# Substitutions in a minibinder against thiamine-phosphate synthase

The target is thiamine-phosphate synthase from Verrucomicrobiota.

Target sequence: MSVAHPVLDRAVALYTFVDTAYLGGRPVEAIAEQLCAGGSDLIQLRAKGSSPAEVRSLAERIHPITSRAGVPLVINDHPGIAADLGVEFCHLGQEDFFDAGHTRVGELPGGSRGRPVYGLSTHAPEQAARAVAAGPAYIAIGPVYPTGTKPGARPVTLDYVRWAATNVSIPWFAIGGITLANLGDVMEAGARRICVVSAILNAPDIPQACQEFKTRLLSSRG

Starting binder sequence: MDDDDYTEKDALKDFIESADLWRRHLLAKYESGQLSKEKYERQIKELDEALEEYKKQYEEEFG

This is the structural model for those sequences.
Amino acid sequence: MSVAHPVLDRAVALYTFVDTAYLGGRPVEAIAEQLCAGGSDLIQLRAKGSSPAEVRSLAERIHPITSRAGVPLVINDHPGIAADLGVEFCHLGQEDFFDAGHTRVGELPGGSRGRPVYGLSTHAPEQAARAVAAGPAYIAIGPVYPTGTKPGARPVTLDYVRWAATNVSIPWFAIGGITLANLGDVMEAGARRICVVSAILNAPDIPQACQEFKTRLLSSRG
Amino acid sequence: MDDDDYTEKDALKDFIESADLWRRHLLAKYESGQLSKEKYERQIKELDEALEEYKKQYEEEFG
């Protein structure tokens, strides 16, 4: 029987990214170190467009850093690499998971043994219910602010976050376009586990940006 | 599909398609005692009002 990673027991979590679209020439090691120093609870390697060999190389470079910091690493899209390297988590889009013919995450490399532990993306309540039935350790809820959402707008996907806060019984993370400016709305909808990508990676001081998000998430106004 | 390509149109469609599931979940929570009758009735009303509004928006902007 596999045991979910203890990080998922935290009621508040900041899930950050080493995302190759946002490196800006900075080495992945430096980004990983800054994300750890800032208080990230999970860190995903997301290397869209990279070959499997490139993804493996990046993971090998950053996993020692995240391991020393006690921060679990998540590999996006590459279950085999995650299993081969003993990485804590692997994340998949649910469309890719189901379109490949899978019904349960235990079918994936290492999934029956909980190494890696799997998460699935979802966009709406019906997708979330289907994804939960596949047995992931967590799901992602989003994007909360999809492409084309104007600053300050309240998108239909905040209703999806409200639904998740009352209906999803496994750990879940809100993701997609979240910034310090809109975080209050996302938290009011019921999210306390938050994924942040560009708002942290584009910040001039990454550890400080992480700390600002964490401080906000830890503040209780209930 | 890439989350970067997910649009407001996609989100409206997905919400509309999930409304029946959402109603069933609210009913189940009420029947199990996890949700009071007063909260259940309020949340069903809010869901139906939101659904009507989003269907209208979908038809006007994308239909």
């Amino acid at each position: 029987m596999s045991v979910a990673h203890p990080v998922l027991d935290r009621a508040v979590a900041l899930y950050t990214f080493v995302d190759t679209a946002y490196l800006g020439g900075r080495p992945v090691e430096a980004i990983a170190e800054q994300l750890c120093a800032g208080g990230s609870d999970l860190i995903q390697l997301r290397a869209k467009g990279s070959s499997p060999a490139e993804v493996r190389s990046l993971a090998e470079r950053i996993h020692p850093i995240t391991s020393r910091a006690g921060v679990p690493l998540v590999i996006n899209d590459h279950p085999g690499i995650a299993a081969d390297l003993g990485v804590e988590f692997c994340h998949l889009g649910q469309e890719d998971f189901f379109d490949a013919g899978h019904t349960r995450v235990g079918e994936l490399p290492g999934g029956s043994r909980g190494r890696p532990v799997y998460g699935l993306s979802t966009h709406a309540p019906e997708q979330a219910a289907r994804a939960v039935a596949a047995g992931p350790a967590y799901i992602a809820i989003g994007p909360v602010y999809p492409t084309g959402t104007k600053p300050g707008a309240r998108p239909v996907t905040l209703d999806y976050v409200r639904w998740a806060a009352t209906n999803v019984s496994i750990p879940w993370f809100a993701i997609g376009g979240i910034t310090l400016a809109n975080l209050g709305d996302v938290m009011e909808a019921g999210a306390r586990r938050i994924c942040v990508v560009s708002a942290i990676l584009n910040a001039p001081d990454i550890p400080q940006a992480c700390q600002e998000f964490k401080t906000r998430l830890l503040s209780s106004r209930g | 599909m890439d989350d970067d390509d997910y649009t407001e149109k996609d989100a409206l469609k997905d919400f509309i398609e999930s409304a029946d599931l959402w109603r069933r979940h609210l009913l189940a929570k009420y029947e199990s005692g996890q949700l009071s009758k007063e909260k259940y009735e309020r949340q069903i009303k809010e869901l139906d009002e939101a659904l009507e509004e989003y269907k209208k928006q979908y038809e006007e902007e994308f239909g």

All structures and binding effects described here are computed predictions rather than measurements.

## 1. Binder position 50

Changing alanine 50 to arginine is predicted to be beneficial. In the binder's second helix, alanine only grazes target Asp159, whereas arginine forms a salt bridge with it. That pairing probably outweighs lying against the similarly charged target Arg154. This design becomes the incumbent, the basis for further substitutions.

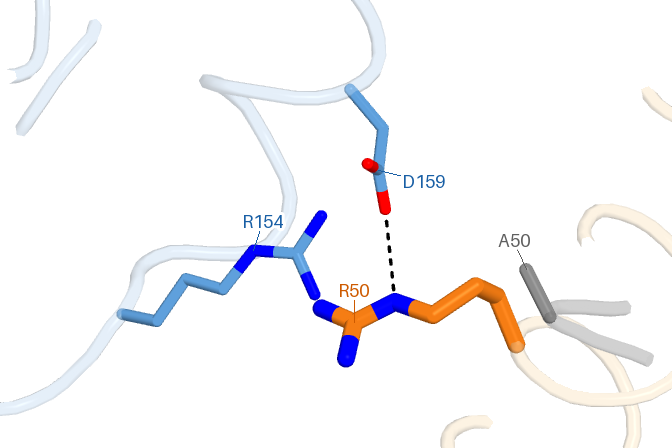
Alanine 50 (gray) to arginine (orange), with target Arg154 and Asp159 in blue. Dashes in these pictures mark polar contacts in a single prediction; some don't hold up in repeat predictions, and the text doesn't count them.

## 2. Binder position 17

Glutamate 17 to aspartate is predicted to be neutral. Either acid, on the binder's first helix, only brushes target Glu126, so shortening the side chain apparently costs little. The incumbent keeps glutamate.

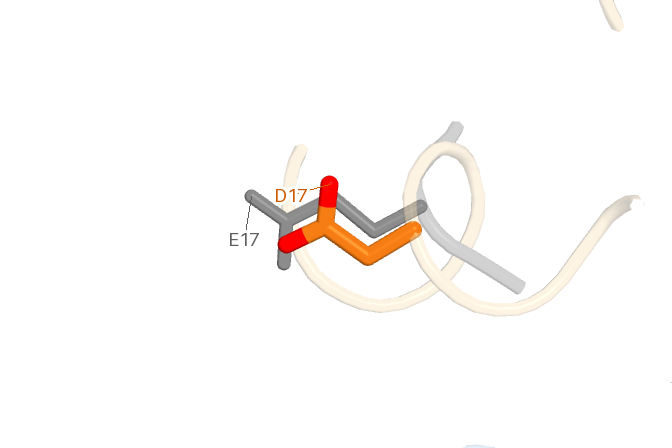
Glutamate 17 to aspartate, with no target residue near enough to draw.

## 3. Binder position 54

Tyrosine 54 to arginine is computed to be unfavorable. This second-helix tyrosine rests on target Val156 and hydrogen-bonds to target Asp159. The arginine design cannot be placed reliably, so loss of those contacts is only a possible explanation. Tyrosine stays.

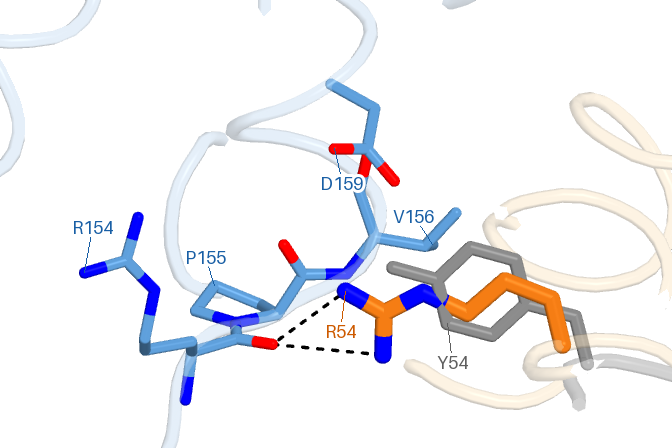
Tyrosine 54 to arginine, near target Arg154, Val156 and Asp159.

## 4. Binder position 15

With phenylalanine 15 changed to methionine, the modelled interaction gets stronger. The first-helix phenylalanine lies against target Val156 and Asp159; methionine keeps these and adds target Ala124, Pro125 and Tyr160. A flexible nonpolar chain may follow this surface better than a rigid ring. Methionine is carried forward.

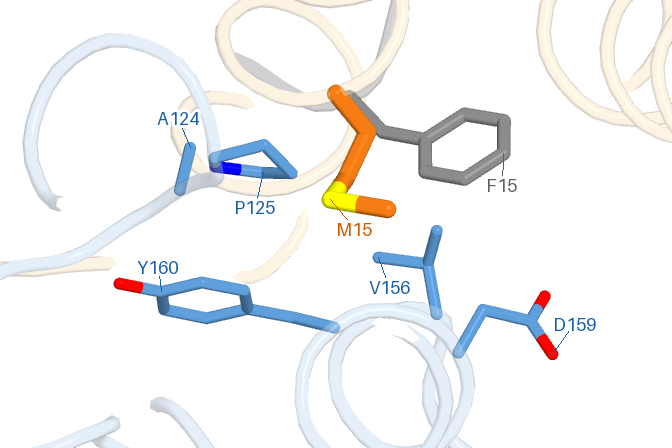
Phenylalanine 15 to methionine, among target Ala124, Pro125, Val156, Asp159 and Tyr160.

## 5. Binder positions 2, 6 and 18

Together, aspartate 2 to leucine, tyrosine 6 to valine and serine 18 to threonine are predicted to be severely damaging. In the incumbent's N-terminal loop, Asp2 skims target Lys48, while Tyr6 meets target His123 and Pro143 and bonds backbone to backbone with Thr147. Binder Ser18 touches target Pro125 and hydrogen-bonds to the Glu126 backbone. No dependable pose emerges to locate the fault, and the incumbent stands.

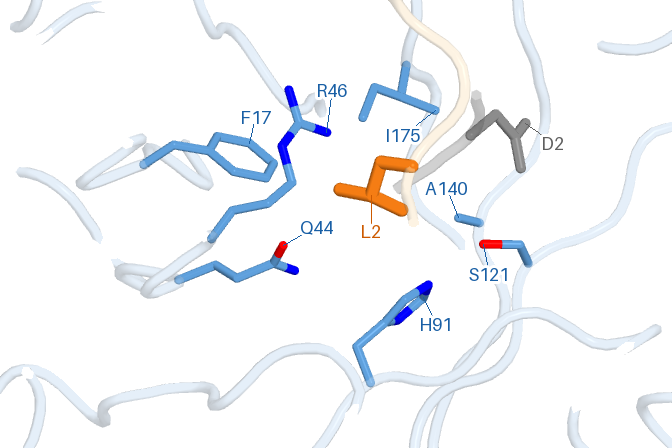
Aspartate 2 to leucine, with target residues including Arg46, His91 and Ile175.

## 6. Binder position 6

Tyrosine 6 to tryptophan is predicted to be deleterious. The larger ring still meets target His123 and Pro143, and the backbone bond to target Thr147 persists. Binder Leu21 loses target Ala129, but hydrogen bonds appear elsewhere, so the contacts do not clearly explain the result. Tyrosine is retained.

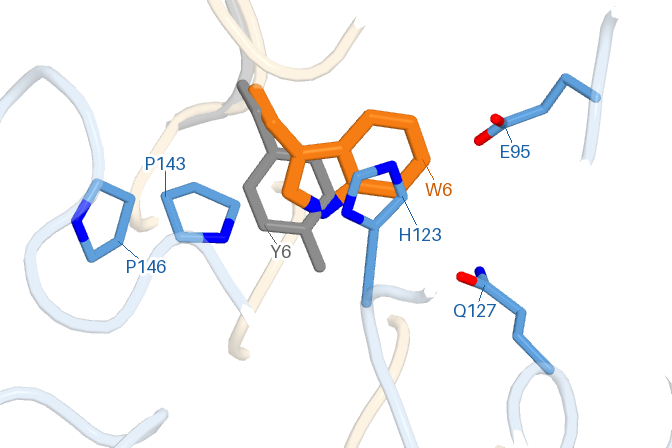
Tyrosine 6 to tryptophan, beside target His123, Pro143 and Pro146.

## 7. Binder positions 21, 25 and 39

Combining leucine 21 to phenylalanine, histidine 25 to glycine and lysine 39 to glutamate is computed to be favorable. Phenylalanine, like leucine, covers target Pro125, Glu126 and Ala129. Glycine gives up histidine's packing against target Trp163 and hydrogen bond to Asn167, and neither residue at position 39 engages the target consistently. The ring may fit better, but its contribution is not isolated. All three substitutions enter the incumbent.

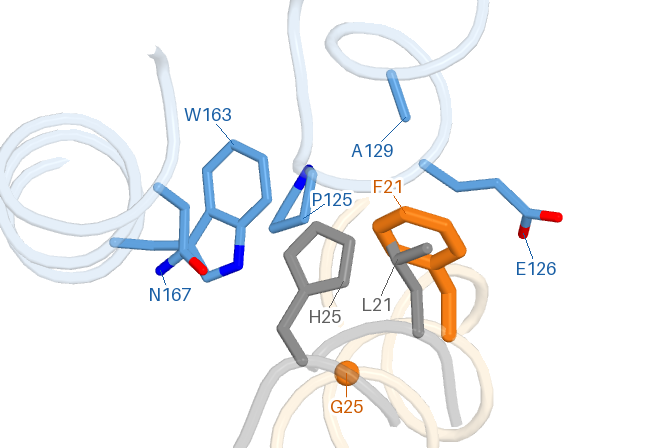
Leucine 21 to phenylalanine and histidine 25 to glycine, with target Pro125, Glu126, Ala129, Trp163 and Asn167.

## 8. Binder positions 4, 29 and 50

On changing aspartate 4 to glutamate, lysine 29 to arginine and arginine 50 to lysine, the modelled interaction gets weaker. Binder Glu4 keeps a backbone hydrogen bond with target Thr147, and binder Lys50 still pairs with target Asp159. However, position 29 loses hydrogen bonds to target Thr166 and Asn167, and binder Asp2 loses a salt bridge to target Lys48. These losses may explain why conserving charge is insufficient. The design is dropped.

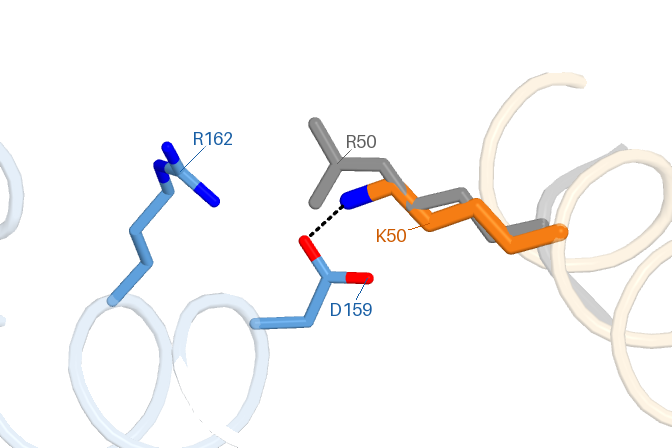
Arginine 50 to lysine, near target Asp159 and Arg162.

## 9. Binder positions 21, 22 and 34

Phenylalanine 21 to tyrosine, tryptophan 22 to phenylalanine and glutamine 34 to lysine are jointly predicted to be advantageous. Tyrosine trades target Ala129 for packing and a backbone hydrogen bond with target Trp163. Where binder Trp22 lies only against Trp163, phenylalanine also reaches target Pro125, Asp159 and Tyr160, suggesting that the smaller ring seats better. Binder loop position 34 makes no lasting contact either way. All three are adopted, with their individual contributions unresolved.

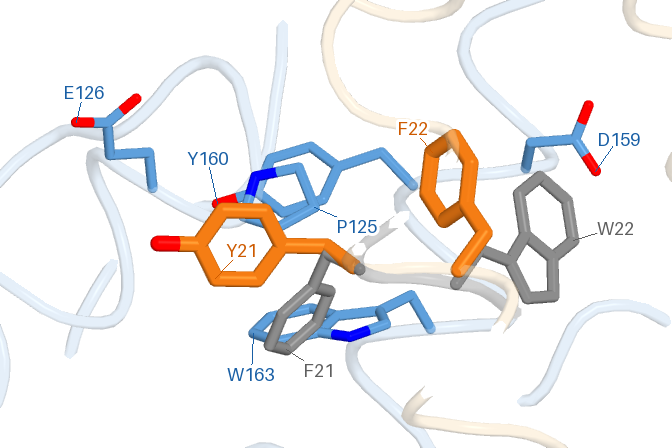
Phenylalanine 21 to tyrosine and tryptophan 22 to phenylalanine, with the old binder overlaid on the new pose near target Pro125, Tyr160 and Trp163.

## 10. Binder positions 6, 47 and 61

The design with tyrosine 6 to threonine, leucine 47 to phenylalanine and glutamate 61 to aspartate is computed to be highly unfavorable. Threonine keeps target Pro143 but loses His123, Pro146 and the backbone bond with Thr147. Binder positions 47 and 61 have little or no target contact before or after, making the missing ring the likeliest cause. The incumbent is unchanged.

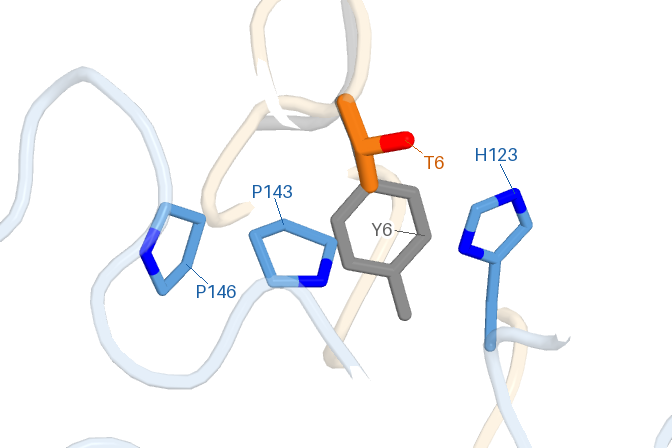
Tyrosine 6 to threonine, with target His123, Pro143 and Pro146.

## 11. Binder position 4

Aspartate 4 to asparagine is predicted to be strongly deleterious. The backbone hydrogen bond with target Thr147 survives, and binder Met15 exchanges target Thr157 for Ala124. Such modest changes do not account for the penalty, although the loop's lost negative charge may matter. Aspartate stays.

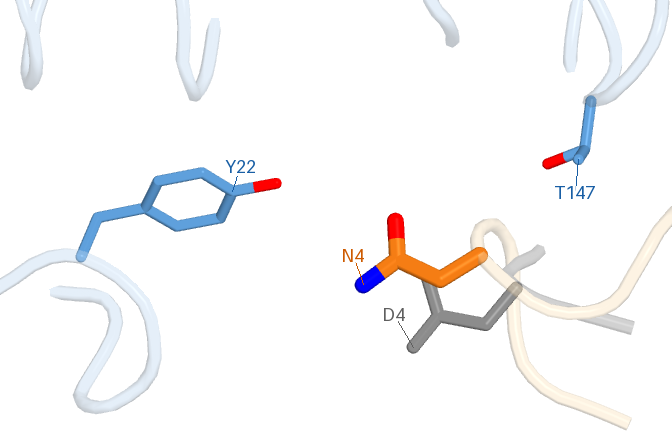
Aspartate 4 to asparagine, near target Tyr22 and Thr147.

## 12. Binder position 54

Changing tyrosine 54 to leucine makes the modelled interaction much weaker. Leucine still rests on target Val156 but has no hydroxyl to bond with target Asp159. Taken with the arginine result, this suggests that the site favors ring packing and hydrogen bonding together. The incumbent keeps tyrosine.

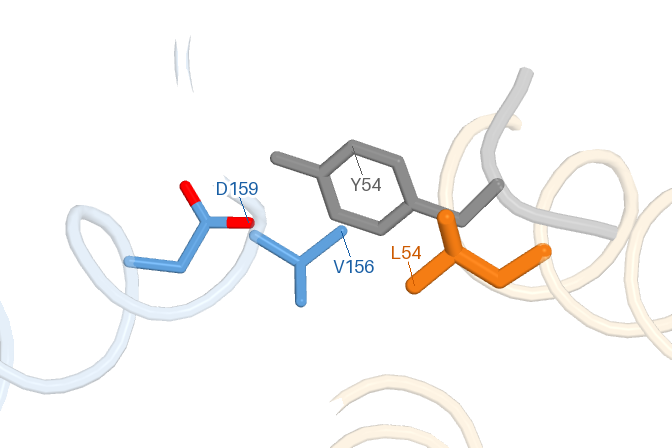
Tyrosine 54 to leucine, beside target Val156 and Asp159.

## 13. Binder positions 2, 14 and 15

Aspartate 2 to lysine, aspartate 14 to leucine and methionine 15 to serine are together predicted to be very damaging. Lysine gains salt bridges to target Asp77 and Asp96, and leucine adds target His123. Serine, however, holds target Val156 without reaching Thr157 or Tyr160, and binder Tyr6 loses its backbone bond with target Thr147. The losses apparently dominate, and none of the substitutions is kept.

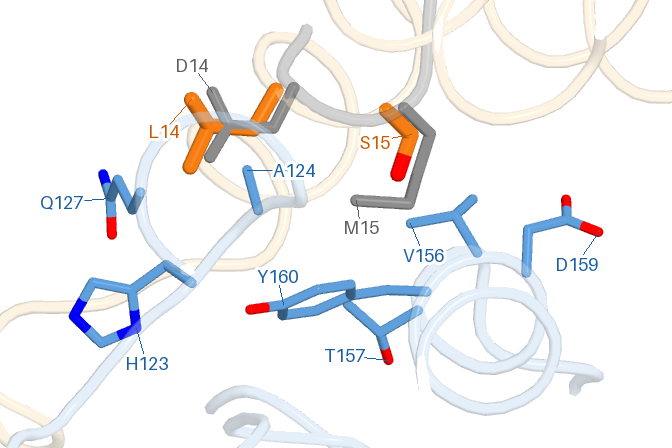
Methionine 15 to serine and aspartate 14 to leucine, with target His123, Ala124, Val156, Thr157 and Tyr160.

## 14. Binder positions 6, 21 and 61

With tyrosine 6 to phenylalanine, tyrosine 21 to phenylalanine and glutamate 61 to aspartate, the modelled interaction gets far weaker. Binder position 6 loses target Pro146 and the Thr147 backbone bond, position 21 loses target Trp163, and position 61 remains unengaged. The hydroxyls may help position the rings, though neither is tested alone. Both tyrosines remain in the incumbent.

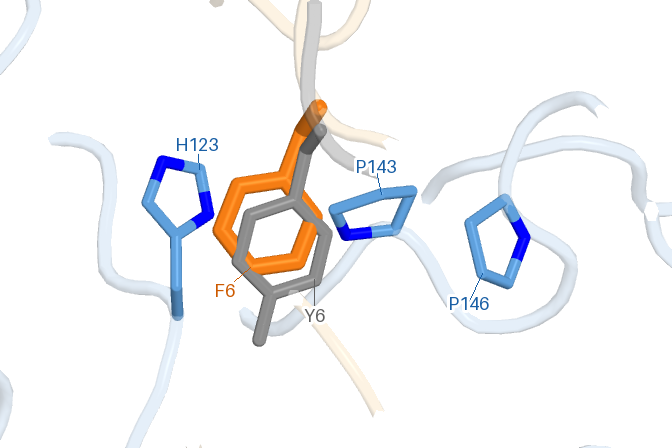
Tyrosine 6 to phenylalanine, near target His123, Pro143 and Pro146.

## 15. Binder positions 2, 6 and 22

The combination of aspartate 2 to asparagine, tyrosine 6 to tryptophan and phenylalanine 22 to alanine is computed to be strongly unfavorable. Asparagine settles against target Lys48, and tryptophan loses target Pro146. Alanine touches only target Glu126, abandoning Pro125, Asp159, Tyr160 and Trp163. The binder shifts and its Met15 leaves target Val156 and Tyr160, consistent with an anchoring role for binder Phe22. The design is set aside.

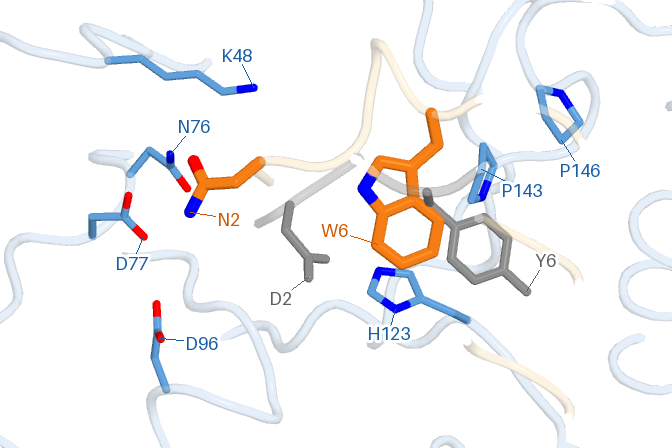
Tyrosine 6 to tryptophan and aspartate 2 to asparagine, with target Lys48, His123, Pro143 and Pro146.

## 16. Binder positions 3, 8 and 14

Changing aspartate 3 to glutamate, glutamate 8 to leucine and aspartate 14 to valine is predicted to be deleterious. Glutamate gains a salt bridge to target Arg46, leucine adds target Gly148 and Val156, and valine keeps target Ala124. Meanwhile, binder Tyr6 loses target Pro146, and binder Tyr21 loses its hydrogen bond with target Trp163. These mixed changes leave the cause uncertain. The incumbent stands.

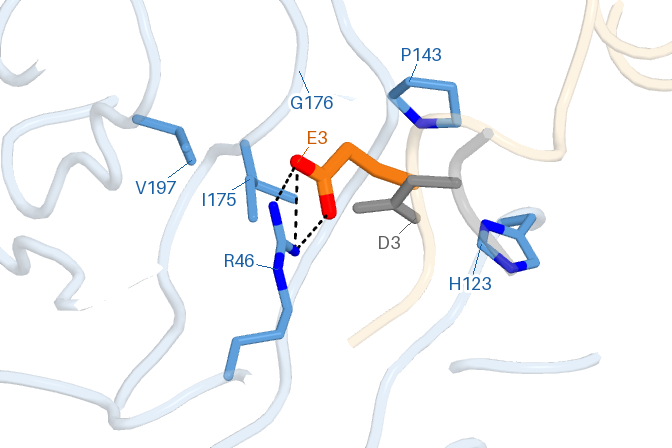
Aspartate 3 to glutamate, near target Arg46, Pro143 and Ile175.

## Final design and target preferences

Design 9 is the best overall, with a modelled interaction far stronger than that of the starting binder. It carries the substitutions from designs 1, 4, 7 and 9.

Final binder sequence: MDDDDYTEKDALKDMIESADYFRRGLLAKYESGKLSKEEYERQIKELDERLEEYKKQYEEEFG

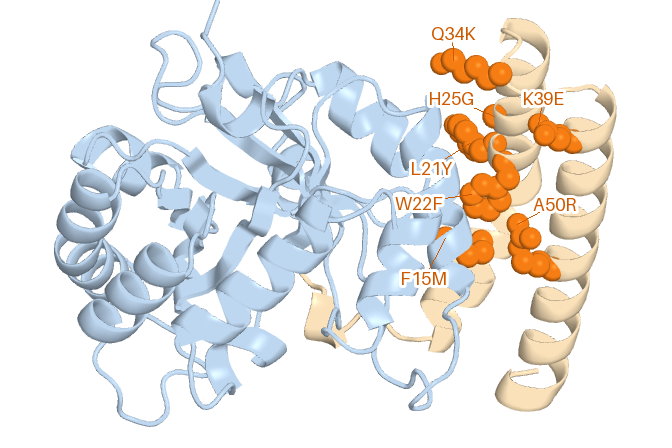
The final complex, with the target pale blue, the binder pale orange and side chains that differ from the start as orange spheres.

The predictions favor a first helix that fits closely against target Pro125, Val156, Tyr160 and Trp163. On the binder, this means flexible, nonpolar Met15 and, on evidence from combined substitutions, aromatic Tyr21 and Phe22. From the second helix, they favor engaging target Asp159 through the positive charge of Arg50 and the hydroxyl of Tyr54, which also covers target Val156. In the binder's N-terminal loop, they favor acidic Asp4 and a Tyr6 that lies against target His123, Pro143 and Pro146 while its backbone bonds to target Thr147.

The predictions argue against replacing binder Asp4 with neutral asparagine, enlarging Tyr6, or exchanging Tyr54 for leucine or arginine. Designs that place small side chains at positions 6, 15 or 22, or remove the hydroxyls at 6 and 21, also fare poorly, although each contains other substitutions. New salt bridges near the binder's N terminus are not predicted to rescue designs that disturb these central contacts.